# Fitting a minibinder to a LuxR-type domain from Aureimonas

A methionine stands at the heart of this site, a flexible, hydrophobic side chain with arginines nearby. The target is an HTH luxR-type domain-containing protein from Aureimonas, and the binder was a 69-residue helical miniprotein.

Target sequence: MDAAPNDEQRVAFTRRKVEHRKTFETFQIDEGFARKLRAFGDRYQLTMAELRLVIVLQEGRGLKAAARRIGVGYETVRTQVKSVFIKTGTKRQADVVTLLASFSES

Starting binder: QNELSDPAYEIIARLAMALAISEFGVSEEEAFELFEELDQETLLRMMEGDLTVEEFIERAEEIRRRRAA

Predicted complex (target, then binder):
Amino acid sequence: MDAAPNDEQRVAFTRRKVEHRKTFETFQIDEGFARKLRAFGDRYQLTMAELRLVIVLQEGRGLKAAARRIGVGYETVRTQVKSVFIKTGTKRQADVVTLLASFSES
Amino acid sequence: QNELSDPAYEIIARLAMALAISEFGVSEEEAFELFEELDQETLLRMMEGDLTVEEFIERAEEIRRRRAA
């Protein structure tokens, strides 16, 4: 019954999009890194959420810090990192980071 | 009051924009507009579901085609 957003929900959604635009005005993107991320995600069948987690893990911080940075629950991050470990054949956060760093070998 | 309750939007949007720029060669502004045009179901799948990088690119490509004259 309530599959489609009503007018009030559309207004709230529009405000959220405007706020995100302001947040991203200074965002800069390294095209080389972006191509690497695309290929890495394709190679290991990572979801967007999992690839986002891999990017954050490069900072070398623990999973609680990753959850705070991403803005999701700690249990969500734990589930995501376990999935990443399975898909990439790794066991530790450092292994995933190393795998990404070496991925663009020719 | 601000919309700072959505930090997950920030980093996933940066990733989505990076992928769109890499795939389509578009500006940051166009990449952000593509991200803004995602339907709510796709956005939720990106943030917490199983939307793959390839599925995102396919969806973004559809949006680009609809915007082209």
């Amino acid at each position: 019954m309530d599959a489609a957003p009503n007018d009030e929900q559309r207004v709230a959604f529009t405000r959220r999009k405007v706020e995100h635009r302001k947040t991203f005005e200074t965002f800069q993107i390294d095209e080389g890194f972006a191509r690497k991320l695309r290929a890495f995600g394709d190679r290991y069948q990572l979801t967007m959420a999992e690839l986002r987690l891999v990017i954050v893990l490069q900072e070398g911080r623990g999973l609680k810090a990753a959850a705070r940075r991403i803005g999701v629950g700690y249990e969500t991050v734990r589930t995501q990192v376990k999935s990443v470990f399975i898909k990439t054949g790794t066991k530790r956060q450092a292994d995933v980071v190393t795998l990404l760093a070496s991925f663009s070998e020719s | 009051q601000n919309e700072l309750s959505d930090p997950a939007y920030e980093i996933i949007a940066r990733l989505a924009m990076a992928l769109a720029i890499s795939e389509f060669g578009v500006s940051e502004e166009e990449a952000f507009e593509l991200f803004e045009e995602l339907d709510q179901e796709t956005l939720l799948r990106m943030m917490e579901g199983d939307l793959t990088v390839e599925e995102f690119i396919e969806r973004a490509e559809e949006i680009r085609r609809r915007r082209a004259a």

All structures here were computer models, and all effects on binding were predicted from them, not measured.

At the start, the binder's Ile12, Leu15, Leu19, Met46 and Phe56 surrounded that methionine, Met48. Each trial altered the reference, meaning the best design so far, and was compared with it.

## Trial 1

A8Q raised predicted affinity and was carried forward. The binder's Ala8, in helix 1, had met the target's Ile70 through packing and a backbone hydrogen bond. Gln8 hydrogen-bonded to that residue's backbone and also reached Gly71, so a longer, polar side chain seemed to suit this helix end. The pose shifted too, pairing the binder's Glu10 with the target's Arg69.

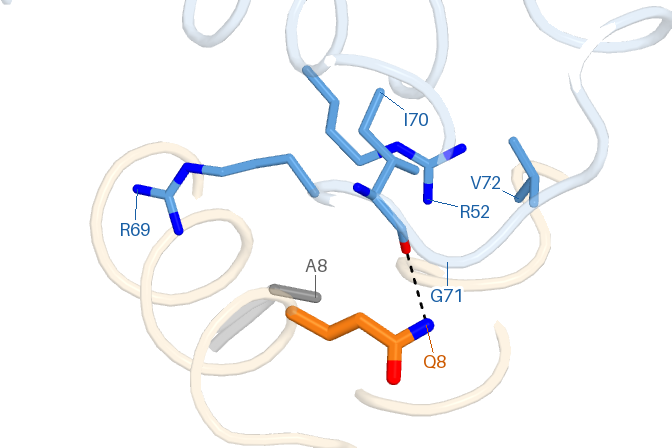
A8Q beside the target's Arg69, Ile70 and Gly71, with the old side chain gray, the new one orange and target residues blue. In every panel, a dashed line is a polar contact in that particular model; only those that persist from model to model count as bonds in the text.

## Trial 2

With L19Q and E29Y, predicted binding was far weaker, and both were dropped. The binder's Leu19 had grazed the target's Arg38 and Met48, while its Glu29 had no steady contact. Afterwards the complex could not be placed reliably. A polar amide beside the methionine was a plausible cause, though neither change was tested alone.

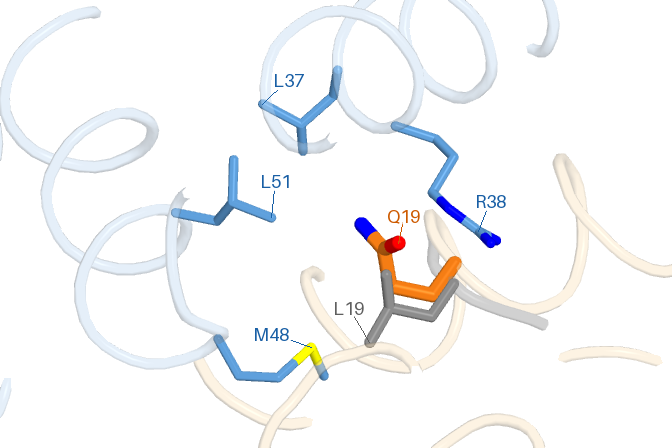
L19Q near the target's Leu37, Arg38, Met48 and Leu51.

## Trial 3

L15Y and E28Q sharply reduced predicted binding and were discarded. The binder's Leu15 had nestled among the target's Met48, Arg52 and Ile55, and Glu28 had rested on the target's Ile29. Again no dependable pose emerged. Tyrosine may have been too large and polar for the leucine's niche, but the helix 2 change could have contributed.

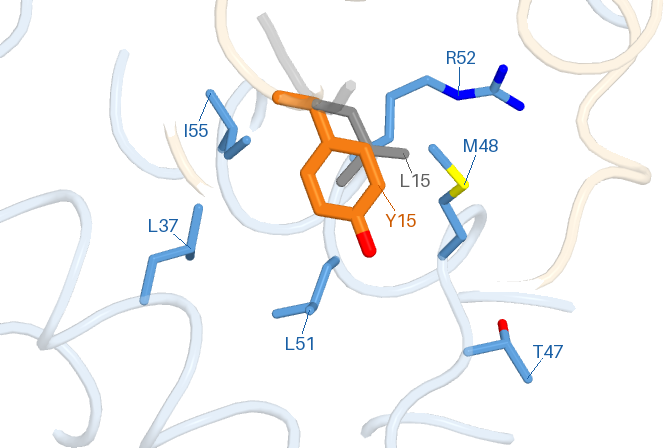
L15Y among the target's Met48, Leu51, Arg52 and Ile55.

## Trial 4

S5T, A16G and M46A together strengthened predicted binding and entered the reference. In helix 3, Ala46 still touched the target's Met48 but lacked its predecessor's backbone hydrogen bond to Arg52. The binder's Gly16 newly brushed Met48, and position 5 stayed free. Smaller residues may have let the binder reseat, since its Gln8 now made backbone hydrogen bonds with the target's Arg52 and Ile70 and lay against Val72.

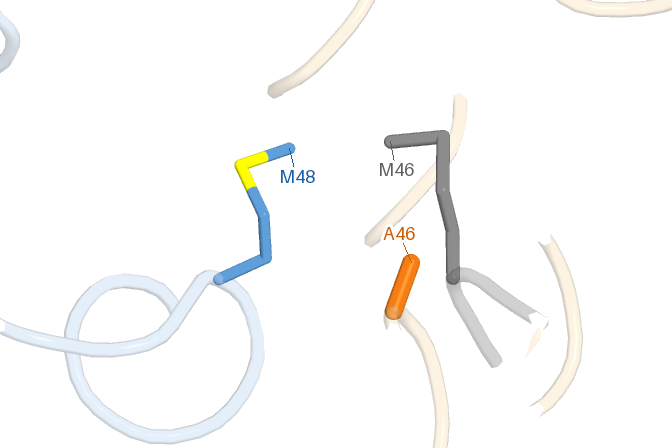
M46A next to the target's Met48.

## Trial 5

Predicted affinity fell steeply with Q8F, I11Y and D50Y, so the reference stood. The binder's Phe8 lay on the target's Arg52 and Val72 but lost the hydrogen bond to Arg52. Tyr11 hydrogen-bonded to the target's Arg69 and reached Val56, giving up isoleucine's contacts with Phe27 and Ile70. Binder position 50 lost a faint touch on Thr47. The new rings may have displaced helix 1, whose Leu15 left the target's Ile55.

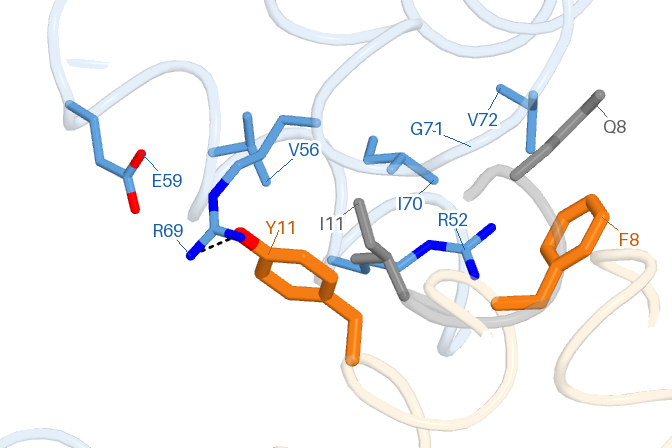
I11Y and Q8F near the target's Arg52, Val56, Arg69, Ile70 and Val72.

## Trial 6

P7E, R14V and S22E weakened predicted binding and were not kept. The binder's Arg14 had hydrogen-bonded to the target's Thr23 and Thr26 and leaned on Phe27, whereas Val14 only rested against Thr23 and Phe24. Glu22 formed a salt bridge with the target's Arg35 but approached Glu31, which may have offset it. Glu7, like the proline before it, made only glancing contact.

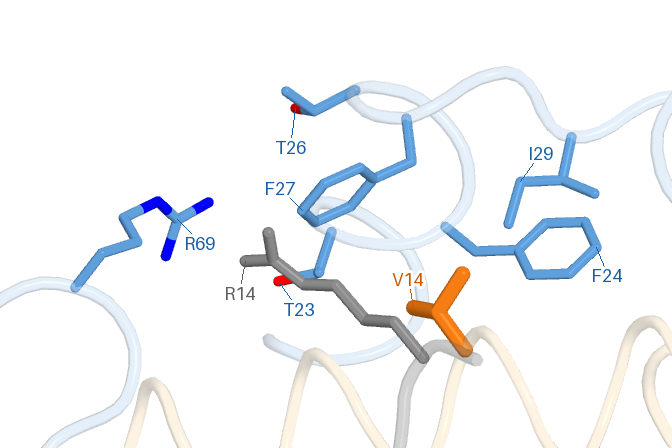
R14V beside the target's Thr23, Phe24, Thr26 and Phe27.

## Trial 7

Q8W, D50Q and R66H lowered predicted affinity and were set aside. The binder's Trp8 retained the backbone hydrogen bonds with the target's Arg52 and Ile70 but lost Val72, and Ile11 slipped off the target's Phe27. Neither Gln50 nor His66 engaged the target. As in trial 5, a ring at position 8 may have seated the helix less well.

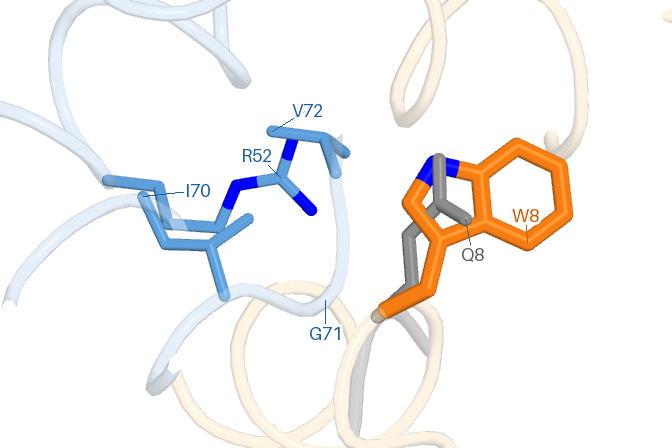
Q8W near the target's Arg52, Ile70 and Val72, with the old binder laid onto the new pose.

## Trial 8

R14W and R66K left predicted binding about the same, and the reference was retained. The binder's Trp14 exchanged arginine's hydrogen bonds for a hydrophobic patch formed by the target's Ile29, Phe33 and Leu37, and removed a positive charge near Arg69. Those gains may have balanced the losses, which included Ile11's contact with the target's Phe27. Binder position 66 remained outside the interface.

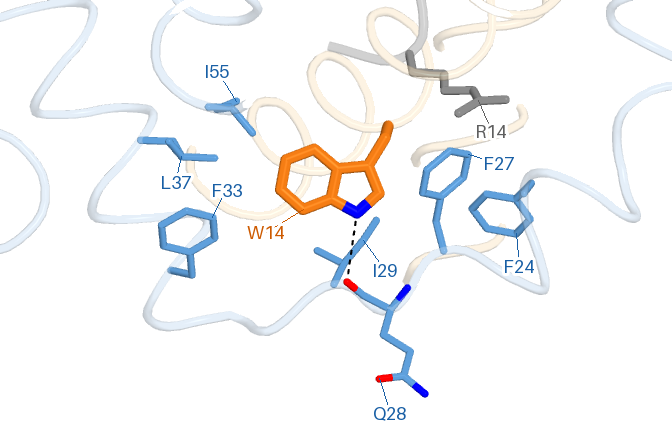
R14W against the target's Ile29, Phe33 and Leu37.

## Trial 9

Predicted affinity hardly moved with E23A and E33R, and neither was adopted. The binder's Ala23 merely touched the target's Arg38, where glutamate had formed a salt bridge, and position 33 had no steady partner either way. The bridge seemed dispensable, although new contacts, such as the binder's Leu19 on the target's Leu37, may have compensated.

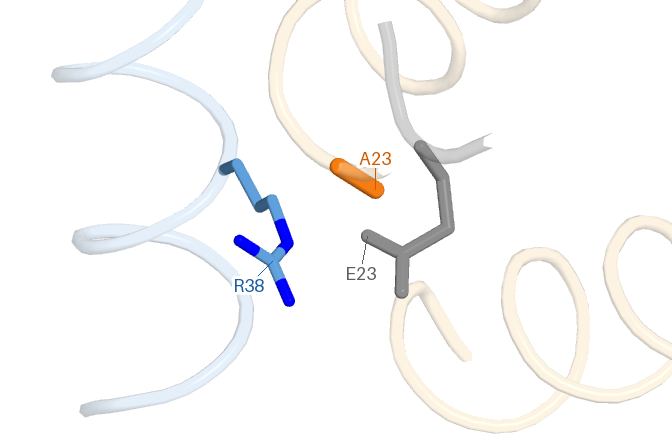
E23A beside the target's Arg38.

## Trial 10

E3N made no real difference to predicted binding and was not kept. Neither side chain held a contact from the binder's N-terminal loop, so the charge there appeared unimportant.

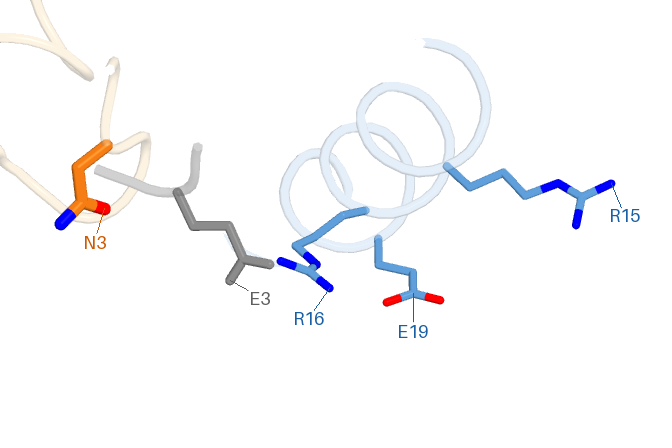
E3N with the target's Arg15, Arg16 and Glu19.

## Trial 11

I11Q and R14T improved predicted binding, and the pair joined the reference. Like isoleucine, the binder's Gln11 lay against the target's Phe27 and Arg52; it lost Ile70 but hydrogen-bonded to the backbone of Arg69. Thr14 kept only the Phe27 contact and no longer brought a positive charge near Arg69. The new bond and reduced repulsion may have outweighed the hydrogen bonds lost at binder positions 8 and 14, but the two changes were not separated.

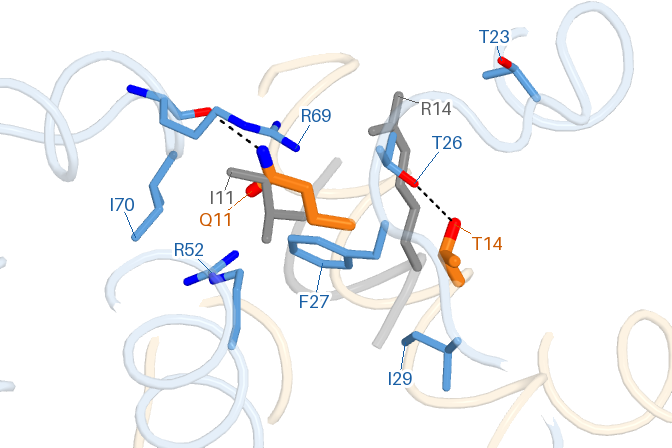
I11Q and R14T near the target's Phe27, Arg52, Arg69 and Ile70.

## Trial 12

After D6R, predicted binding was essentially unchanged, and Asp6 stayed. Neither residue steadily engaged the target. The pose shifted, and the binder's Glu28 paired with the target's Arg21, to no evident benefit.

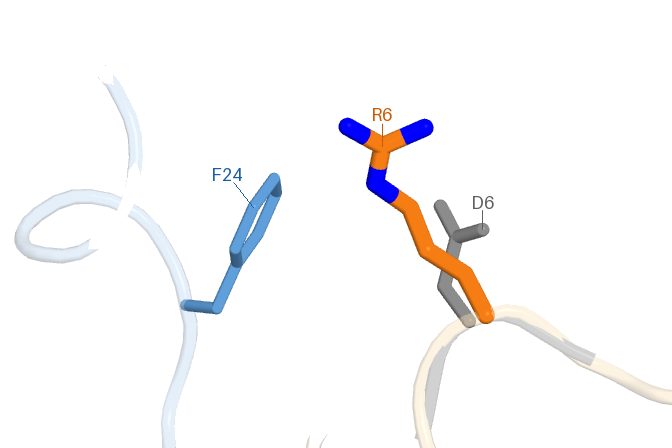
D6R with the target's Phe24, the old binder laid onto the new pose.

## Trial 13

S22Y and L43V gave similar predicted affinity and were left out. The binder's Tyr22 rested on the target's Asp30, Glu31 and Ala34, a rim that serine had only skimmed, while position 43 stayed clear of the target. Covering this largely polar surface may have been worth little, and the binder's Val53 meanwhile lost the target's Arg38.

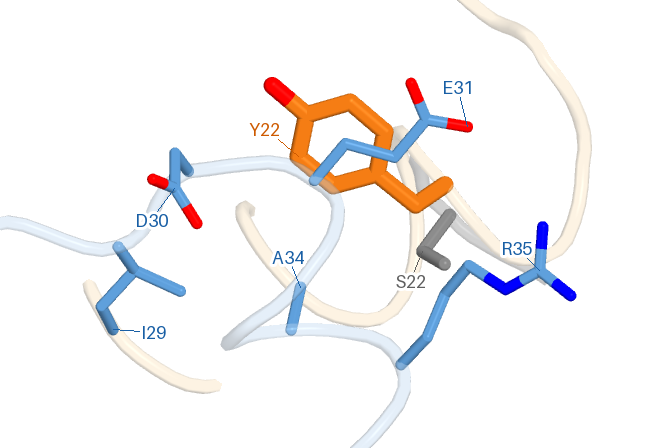
S22Y beside the target's Asp30, Glu31 and Ala34.

## Trial 14

Predicted binding held level with E10D and E54S, which were not carried forward. The binder's Asp10 settled on the target's Thr23, which glutamate had grazed. In helix 4, Ser54 replaced a like-charge approach to the target's Asp42 with a hydrogen bond. That looked favorable, and the contacts did not explain the lack of gain.

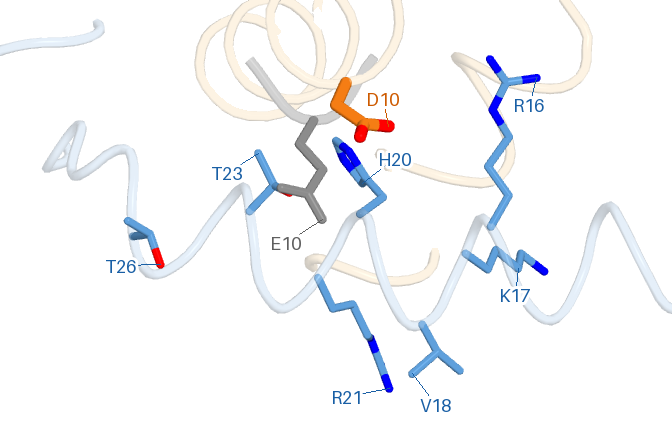
E10D near the target's His20, Thr23 and Thr26.

## Trial 15

E10Q and F35K made predicted binding much weaker and were rejected. Binder position 10 lost only a light touch on the target's Thr23, and position 35 had no steady target contact before or after. The pose shifted, but the contacts did not account for so large a fall. Lysine may have disturbed the binder's own core.

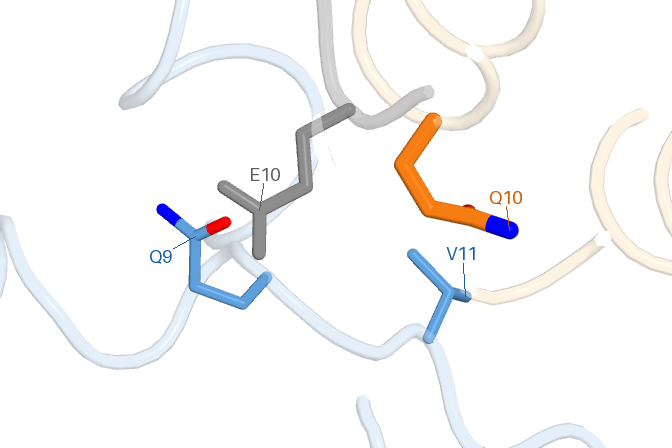
E10Q with the target's Gln9 and Val11, the old binder laid onto the new pose.

## Trial 16

D6E and Q11L produced no clear change in predicted affinity, leaving the reference in place. The binder's Glu6 gained a salt bridge to the target's Lys17. Leu11 kept the target's Phe27 and Arg52, trading the hydrogen bond for packing on Arg69 and Ile70. Glutamine therefore did not seem essential there.

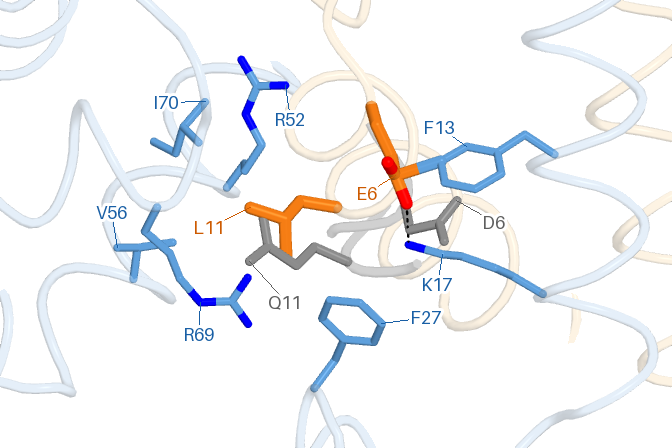
Q11L and D6E near the target's Lys17, Phe27, Arg52, Arg69 and Ile70.

## The final design

The best design came from trial 11 and carried S5T, A8Q, I11Q, R14T, A16G and M46A. Its interface was confidently modelled, and its predicted binding was far stronger than at the start.

Final binder: QNELTDPQYEQIATLGMALAISEFGVSEEEAFELFEELDQETLLRAMEGDLTVEEFIERAEEIRRRRAA

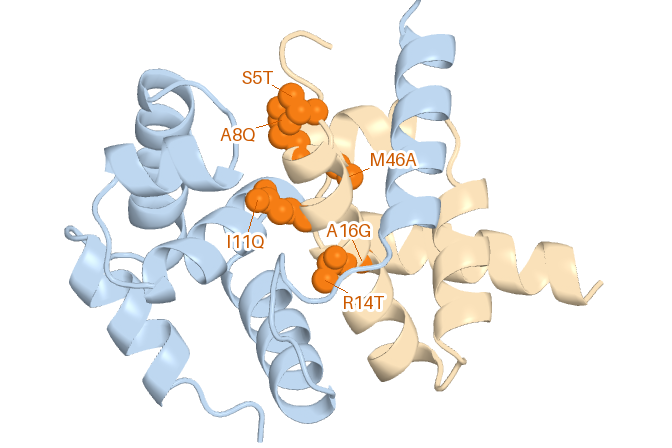
The final complex, with the target pale blue, the binder pale orange and side chains that differ from the start as orange spheres.

## What this target wants

The predictions favored a hydrophobic collar around the target's Met48, built from the binder's Ile12, Leu15, Leu19 and Phe56, with small residues accepted at 16 and 46. The binder's Leu51 and Val53 added backbone hydrogen bonds to the target's Met48 and Leu46, though neither was varied.

Along helix 1, they favored glutamine at 8 by the target's Ile70–Val72 stretch, glutamine or leucine at 11 against Phe27 and Arg52, and, alongside Gln11, small, uncharged threonine at 14 against Phe27. Extra salt bridges at the rim brought no clear predicted gain.

They disfavored designs with aromatic rings at binder positions 8, 11 or 15, glutamine at 19, or lysine at 35. Each of those came with other changes, so they remain cautions rather than isolated effects.